The target is fluoroacetyl-CoA thioesterase from bacteria.

Target sequence: MDLPLGIKGERSAEVSVSNTAKAMGSGSLEVFATPAMIALMEGAAVQALEPYQASSVGTALDVKHLAATPLGMRVWAVAQLIETERRRLIFSVEAFDEVEKIGEGRHERFLIQDEAFLKKAYAKTTPGAER

Starting minibinder sequence: EEMPVPLQARIEKDTIDINIFEGDHTFLFLYDKRKEKLYARYILPDKNIPSSIKVKLNSDEEILEALMKQALKMMKKYSLEVSNKFVKQYILQ

Structure prediction before any mutation:
């Protein structure tokens, strides 16, 4: 796969009742949840790949959540492809709210073919071999 | 050697955005239809400059025009090089 290093993607969202730490069970406060920030960062990485019609799955995350964002505020994530090794992709990821940077780190993805990947995953719903 | 300035545009129910990525420069522009607010953000590896203004815009066409105007304004302010490439590619076609 010939994906150029340096390609970027972006996603944004509003902190809502459904993506706070309280709502997602990752904490007790009505602030933007860390797992929601991570999902937004993953979405930004996927957006970077869309022009190349490249399907991938997330395999690793190493991120810091640097600041809290209140309910109702808008957040953004940006991802940039910084390294490739055959089918492994490493992204630099950052997140921001309306005021400041709120997160940063690395995200690894693996290139896949959708049908084959789903077939393997759903094979787990087949009862164990008779024996 | 002149590569196109990548521009991403998305039109959704409640938001319209354009994003411009050129080298280390990242420019993000979004209009929130519910809040009637235009967000702009310029990012370098060591810099993050957000801004916003409250403005009522009545159509997707009007919103896209406002986003493009704000993008040009911010690019002129922070990088003449990126601004000149943007104008050549998206304005003076």
């Amino acid at each position: 796969m010939d994906l150029p290093l340096g390609i970027k993607g972006e996603r944004s969202a509003e902190v809502s009742v459904s993506n706070t730490a309280k709502a997602m069970g990752s904490g007790s406060l009505e602030v933007f949840a860390t797992p929601a920030m991570i999902a937004l960062m993953e979405g930004a990485a996927v957006q970077a790949l869309e022009p190349y019609q490249a399907s991938s799955v997330g395999t690793a995350l190493d991120v810091k959540h640097l600041a809290a964002t209140p309910l109702g505020m808008r957040v953004w994530a940006v991802a940039q492809l910084i390294e490739t090794e055959r089918r492994r992709l490493i992204f630099s990821v950052e997140a921001f709210d309306e005021v400041e940077k709120i997160g940063e780190g690395r995200h690894e993805r693996f290139l896949i073919q959708d049908e084959a990947f789903l077939k393997k995953a759903y094979a787990k719903t087949t009862p164990g071999a008779e024996r | 050697e002149e590569m196109p300035v990548p521009l991403q545009a998305r039109i959704e129910k409640d938001t319209i955005d354009i994003n411009i990525f050129e080298g280390d420069h990242t420019f993000l522009f979004l209009y929130d239809k519910r809040k009637e607010k235009l967000y702009a953000r310029y990012i370098l590896p060591d810099k993050n400059i957000p801004s916003s203004i409250k403005v009522k815009l009545n159509s997707d066409e009007e919103i896209l025009e406002a986003l493009m105007k704000q993008a040009l304004k911010m690019m002129k302010k922070y990088s003449l090089e990126v601004s000149n490439k943007f104008v050549k590619q998206y304005i003076l076609q």

None of these binders has been made or tested, and every structure and binding effect described here is a prediction.

The first design carries N48D, and the result is a large predicted loss. In strand 5 of the binder, N48 rests against the target's F96, but with aspartate there the complex cannot be modelled with confidence. A neutral amide may suit this spot, beside an aromatic ring and an acidic target loop, better than a negative charge does. The starting sequence remains the working design.

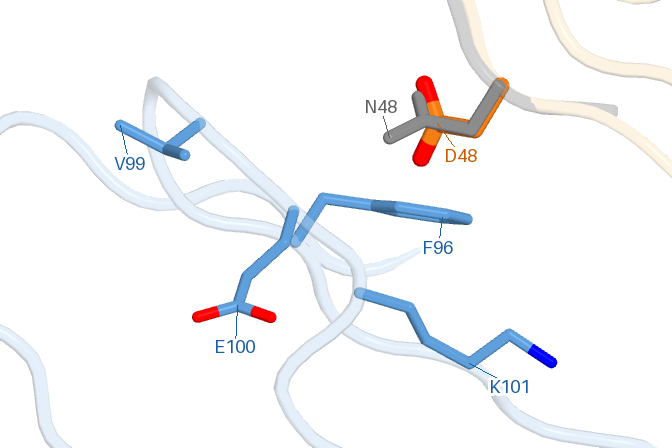
N48D laid onto the earlier pose, with the old side chain in gray, the new one in orange, and target residues F96, V99, E100 and K101 in blue. Throughout, dashed lines are the polar contacts of just the one model drawn; only those that persist from model to model count as bonds in the text.

Next comes M3P/H25N/E61K/Q70E, which gives a predicted gain. Binder position 25, in strand 3, only grazes the target's K8 as either histidine or asparagine. Position 3 in a loop and positions 61 and 70 in helix 1 have no lasting target contact, and the binder's G23 loses its backbone hydrogen bond to K8 in this model. The contacts do not explain the gain, and no single substitution can take the credit. All four enter the working design.

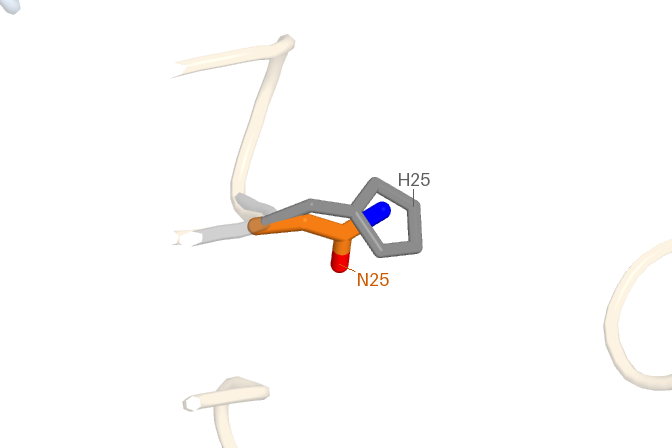
H25N, with no target residue near enough to draw.

Q89E leaves the prediction essentially unchanged. Neither side chain engages the target from this position in binder helix 2, which probably explains why the added charge matters so little. The working design keeps Q89.

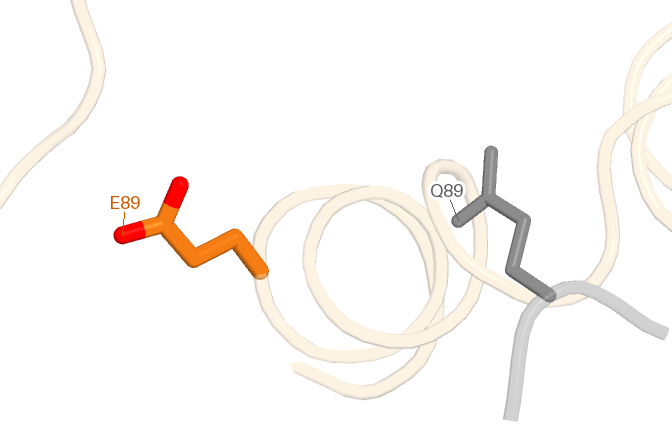
Q89E, with the old binder laid onto the new pose and no target residue close enough to show.

With R10H/R41H/N48K/P50W, the predicted loss is large. In binder strand 1, histidine keeps R10's hydrogen bond to the target's Q47 but gives up its salt bridge and backbone hydrogen bond with the target's E10. In strand 4, H41 packs on target W76, where R41 lay against F96 and hydrogen-bonded to the D97 backbone. Strand 5 adds contacts: K48 pairs with target E94, though close to the like-charged K101, and W50 covers F96, E98 and E100 and bonds to the D97 backbone. These additions may fail to replace what the arginines supply, but the effects cannot be separated. The set is dropped.

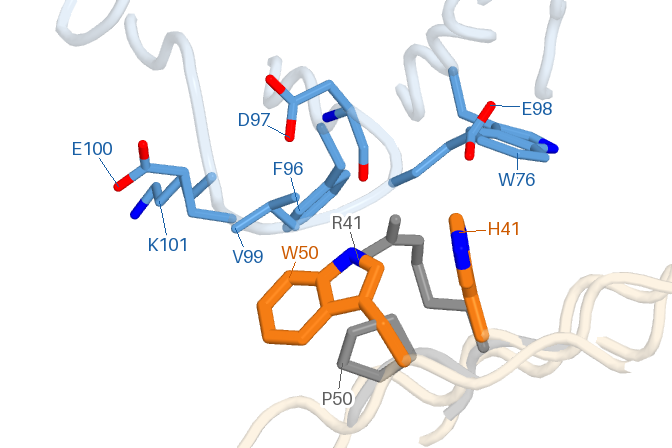
P50W and R41H beside target W76, F96 and the loop from D97 to K101.

S83Y brings a predicted gain and joins the working design. Neither serine nor tyrosine makes a steady target contact from this site in binder helix 2. The larger ring might improve the binder's own packing, but the interface offers no explanation.

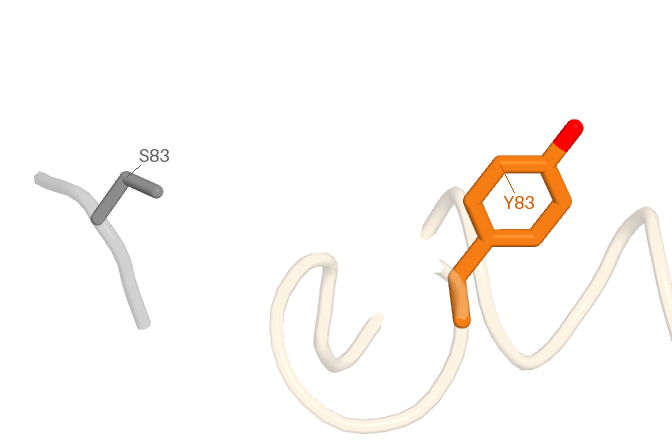
S83Y, with the old binder laid onto the new pose and no target residue within drawing range.

The combination T15Y/N19K/D32K/I43L produces a large predicted loss, and no reliable pose emerges. In the working design, T15 of strand 2 brushes the target's R74, N19 hydrogen-bonds to and packs against E10, D32 of strand 3 forms a salt bridge with R74, and I43 of strand 4 sits on F96. Reversing the charge at 32 would set a lysine against an arginine, a plausible cause that this design does not isolate. None of the four is kept.

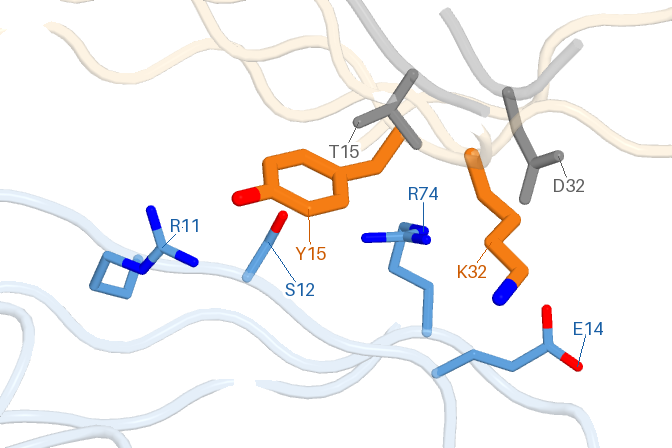
D32K and T15Y laid onto the earlier pose, near target R11, S12, E14 and R74.

For I49V, the prediction is about level. This strand 5 residue has no consistent target contact at either size. Elsewhere, the binder's Q8 loses a hydrogen bond to the target's K8 backbone and its N19 stops packing on E10, apparently at little cost. I49 stays.

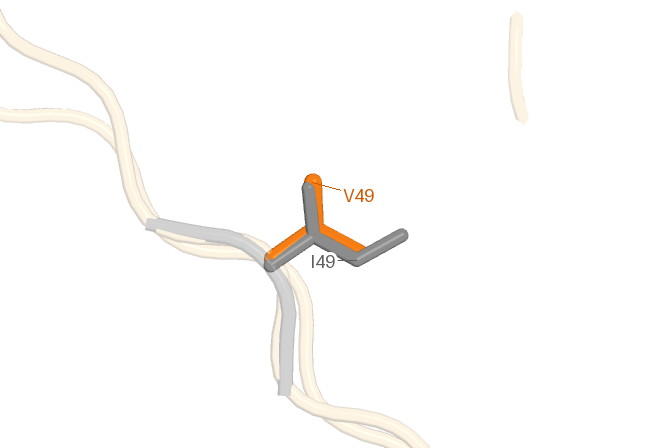
I49V, with no target residue close enough to appear.

A large predicted loss follows from D32V alone. The binder's aspartate pairs with target R74 despite lying near the like-charged E14, and with valine the binder has no dependable placement. The salt bridge seems to be worth more than the repulsion costs, which also fits the earlier design containing D32K. The working design retains D32.

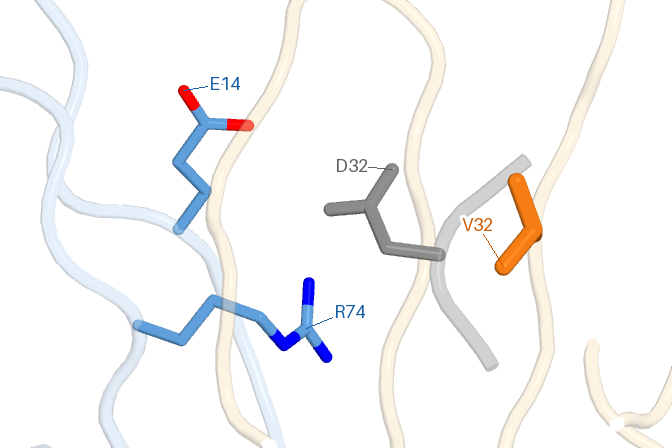
D32V next to target E14 and R74.

P6V yields a predicted gain. Position 6, in binder strand 1, holds no steady target contact before or after, while the binder's Q8 loses its bond to the target's K8 backbone and its F21 comes away from G9. The contacts therefore do not account for the gain. Valine generally suits a strand better than proline, so the benefit may lie in the binder's fold. V6 is carried forward.

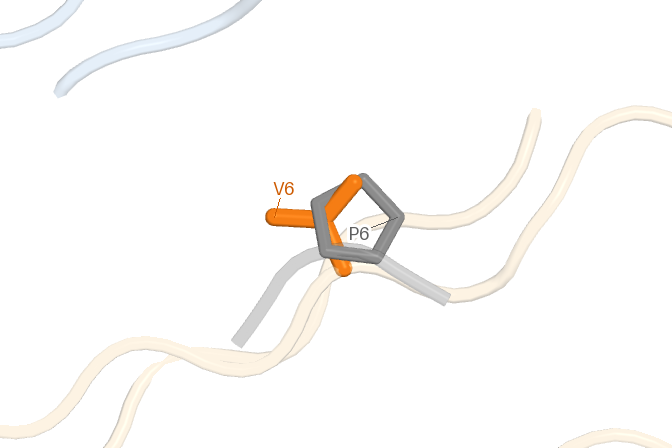
P6V, with no target residue near enough to include.

T15V makes no appreciable predicted difference. Threonine and valine are similar in shape, and both just skim the target's R74, so the hydroxyl appears to add little. The binder's N25 picks up a backbone hydrogen bond to target K8 without changing the outcome. The substitution is not adopted.

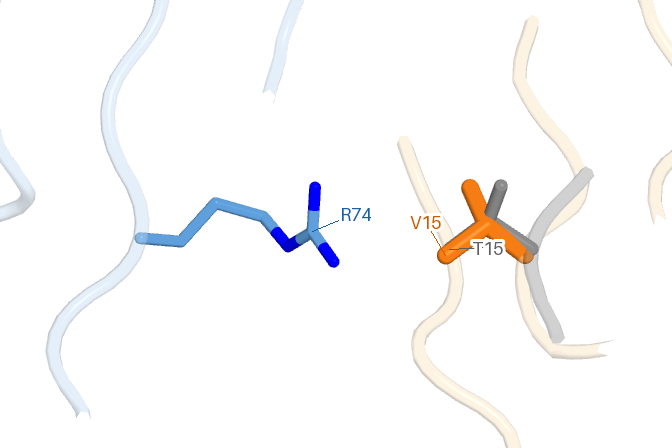
T15V alongside target R74.

The design R10K/G23E/R34L/I43E shows a large predicted loss. The binder's K10 preserves arginine's bonds to target E10, and loop position 23 keeps its backbone hydrogen bond to target K8, which is present again in the working design. Leucine at loop position 34, however, gives up the salt bridge to target E14. E43 still lies on target F96 but puts a charge against the ring, and the binder's N48 loses touch with it. Either R34L or I43E could be responsible, though neither is tested alone. The working design is unchanged.

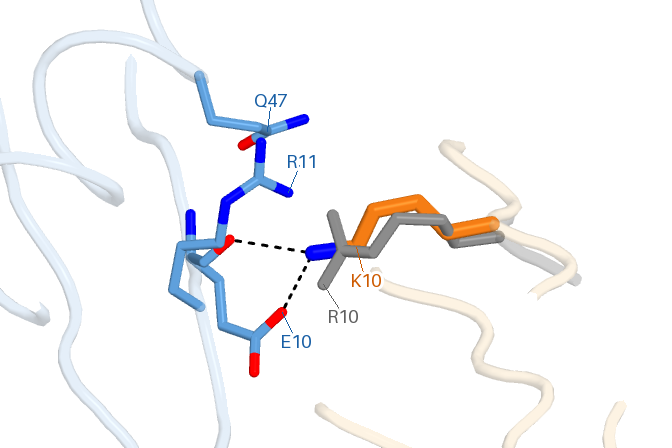
R10K with target E10, R11 and Q47.

Y39F comes out about even in the prediction. In binder strand 4, tyrosine packs against the target's R74, W76 and E98 and hydrogen-bonds to E98. Phenylalanine lacks that bond and the R74 contact, yet still lies against W76 and E98. The ring thus seems to matter more than its hydroxyl. Y39 remains in place.

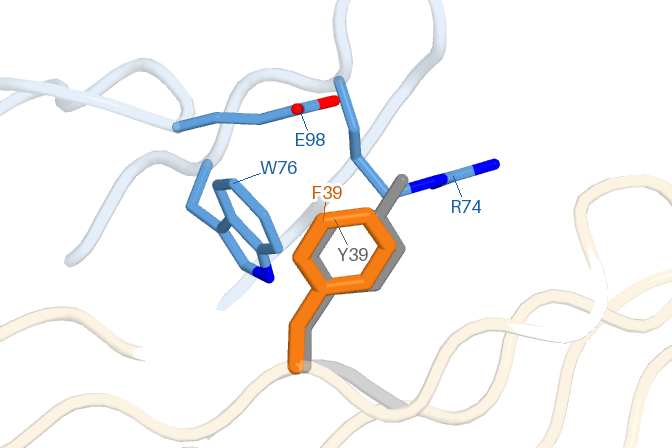
Y39F among target R74, W76 and E98.

R41S leads to a large predicted loss and is set aside. The long arginine lies against the target's F96 and reaches the D97 backbone with a hydrogen bond, whereas serine makes no lasting contact. The binder's P50 settles onto target E98 without making up the difference. Reach probably matters here, since the shorter histidine tried earlier also misses both F96 and D97.

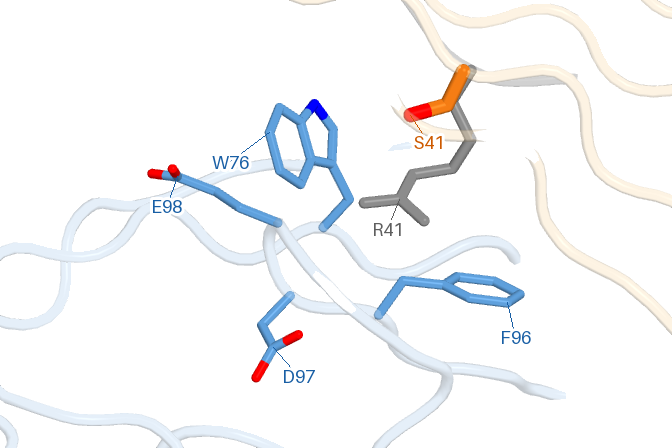
R41S facing target W76, F96, D97 and E98.

With N19E there is a predicted loss, plain rather than large. Glutamate still packs against the target's E10 and finds a hydrogen bond to Q47, and the binder's F21 regains contact with G9. But asparagine's hydrogen bond to E10 is replaced by two negative charges side by side, with the binder's D17 already close to that target residue. A neutral donor appears to suit this spot better, and N19 is retained.

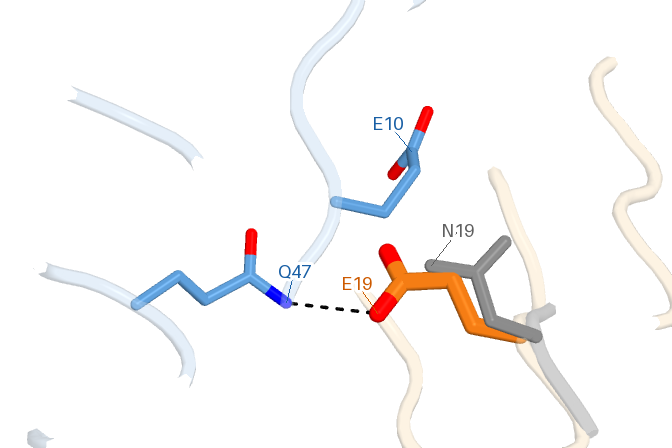
N19E near target E10 and Q47.

Q8N/F21Q/D32H/N48H results in a large predicted loss. The binder's shorter N8 no longer hydrogen-bonds to target Q47, and H32 makes only glancing contact with E14 and R74 in place of the R74 salt bridge. Q21 still packs on target K8, and H48 rests on F96 and E100. Elsewhere, the binder's R34 loses its pairing with E14, and its R41 shifts from F96 to W76. The missing salt bridge at 32 agrees with the D32V result, although any of the four may contribute. All are discarded.

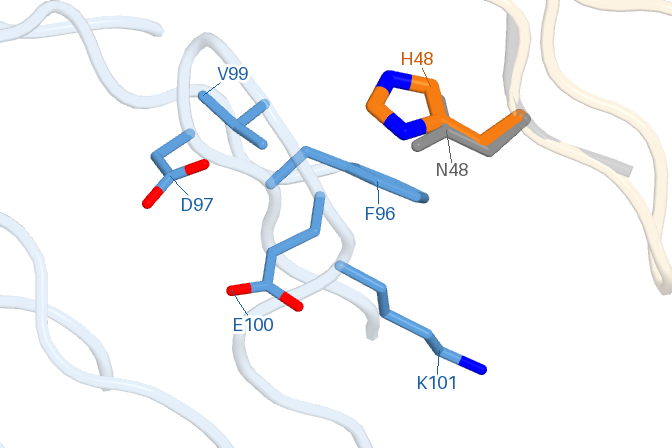
N48H beside target F96, D97, V99, E100 and K101.

The single substitution T26Q causes a large predicted loss. From binder strand 3, threonine hydrogen-bonds to the target's K8, while the glutamine variant has no trustworthy pose. Glutamine can also form hydrogen bonds, so polarity alone seems insufficient, and threonine's short, branched shape may be what fits. The working design keeps T26.

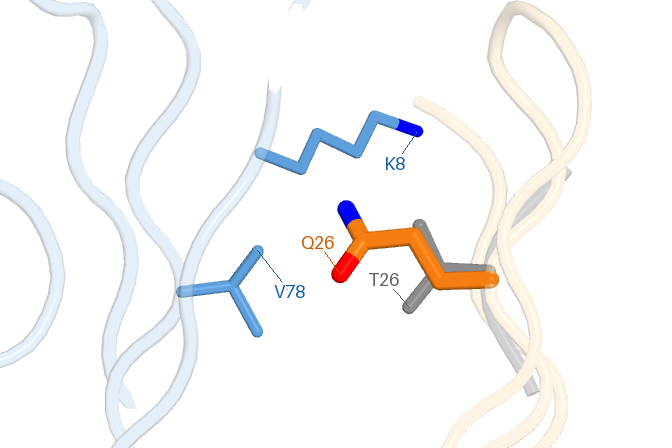
T26Q laid onto the earlier pose, near target K8 and V78.

For I43N, the predicted loss is large. Asparagine stays against the target's F96 and adds a hydrogen bond to E94, and the binder's P50 gains packing on E98 and V99. A tally of contacts would suggest an improvement. The likely cost is the exchange of a nonpolar surface for a polar one against the aromatic ring, as also happens in the design containing I43E. Isoleucine stays.

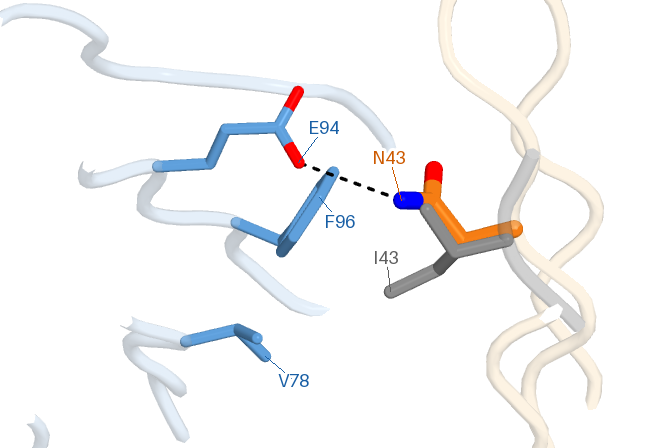
I43N with target V78, E94 and F96.

L28H/R34M/K37Y/Y39Q gives a large predicted loss, with no confident placement on the target. In the working design, L28 of strand 3 packs on target E10 and W76, R34 pairs with E14, K37 of strand 4 grazes E98, and Y39 lies across R74, W76 and E98. The substitutions make both of these W76 partners more polar and remove the charge that pairs with E14. Any of these changes could matter, and the set is not kept.

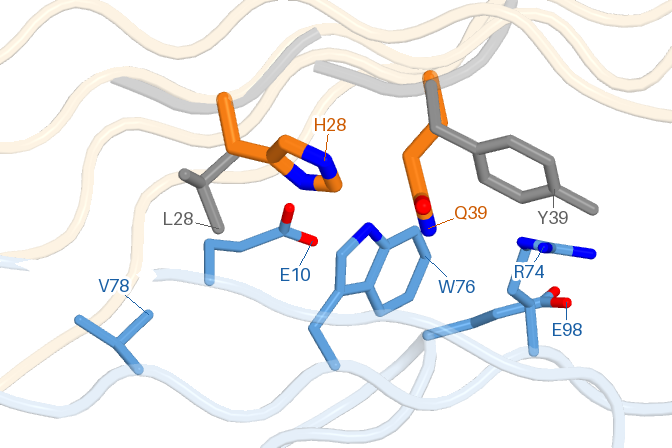
Y39Q and L28H laid onto the earlier pose, with target E10, R74, W76, V78 and E98.

The best design overall is the starting binder with M3P/P6V/H25N/E61K/Q70E/S83Y. It shows a large predicted gain over the start, and its interface is modelled with confidence.

Final sequence: EEPPVVLQARIEKDTIDINIFEGDNTFLFLYDKRKEKLYARYILPDKNIPSSIKVKLNSDKEILEALMKEALKMMKKYSLEVYNKFVKQYILQ

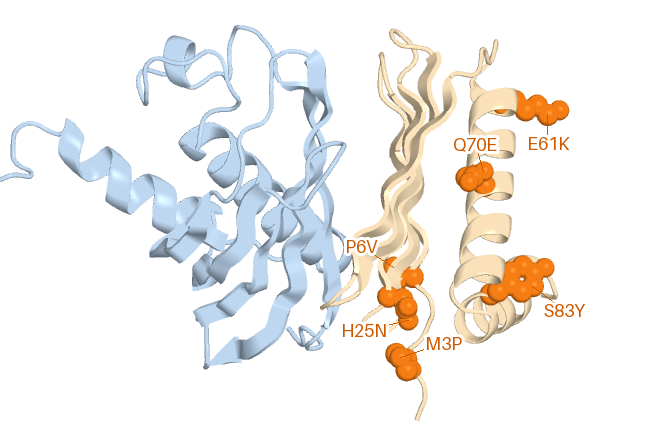
The whole final complex, with the target in pale blue, the binder in pale orange, and the side chains that differ from the start as orange spheres.

For this target, the predictions favor a binder sheet that meets the target's strands with nonpolar packing and well-placed polar partners. The clearest evidence comes from single substitutions. Target F96 is best served by a nonpolar isoleucine at binder position 43, a neutral asparagine at 48, and a long arginine at 41 that also reaches the D97 backbone. Target R74 favors an acid at 32, K8 a compact threonine at 26, and E10 a neutral hydrogen-bond donor at 19. At 39, either tyrosine or phenylalanine can cover W76 and E98. The binder's R10 against target E10, L28 against W76 and R34 against E14 also look worth keeping, though they change only in combinations.

The predictions disfavor an acid at binder position 19 or 48, a polar residue at 43, a short side chain at 41, glutamine at 26 and loss of the charge at 32, and new contacts do not reliably make up for such changes. The predicted gains all come from substitutions with little or no target contact, so the favored approach is to preserve the interface and vary the binder around it.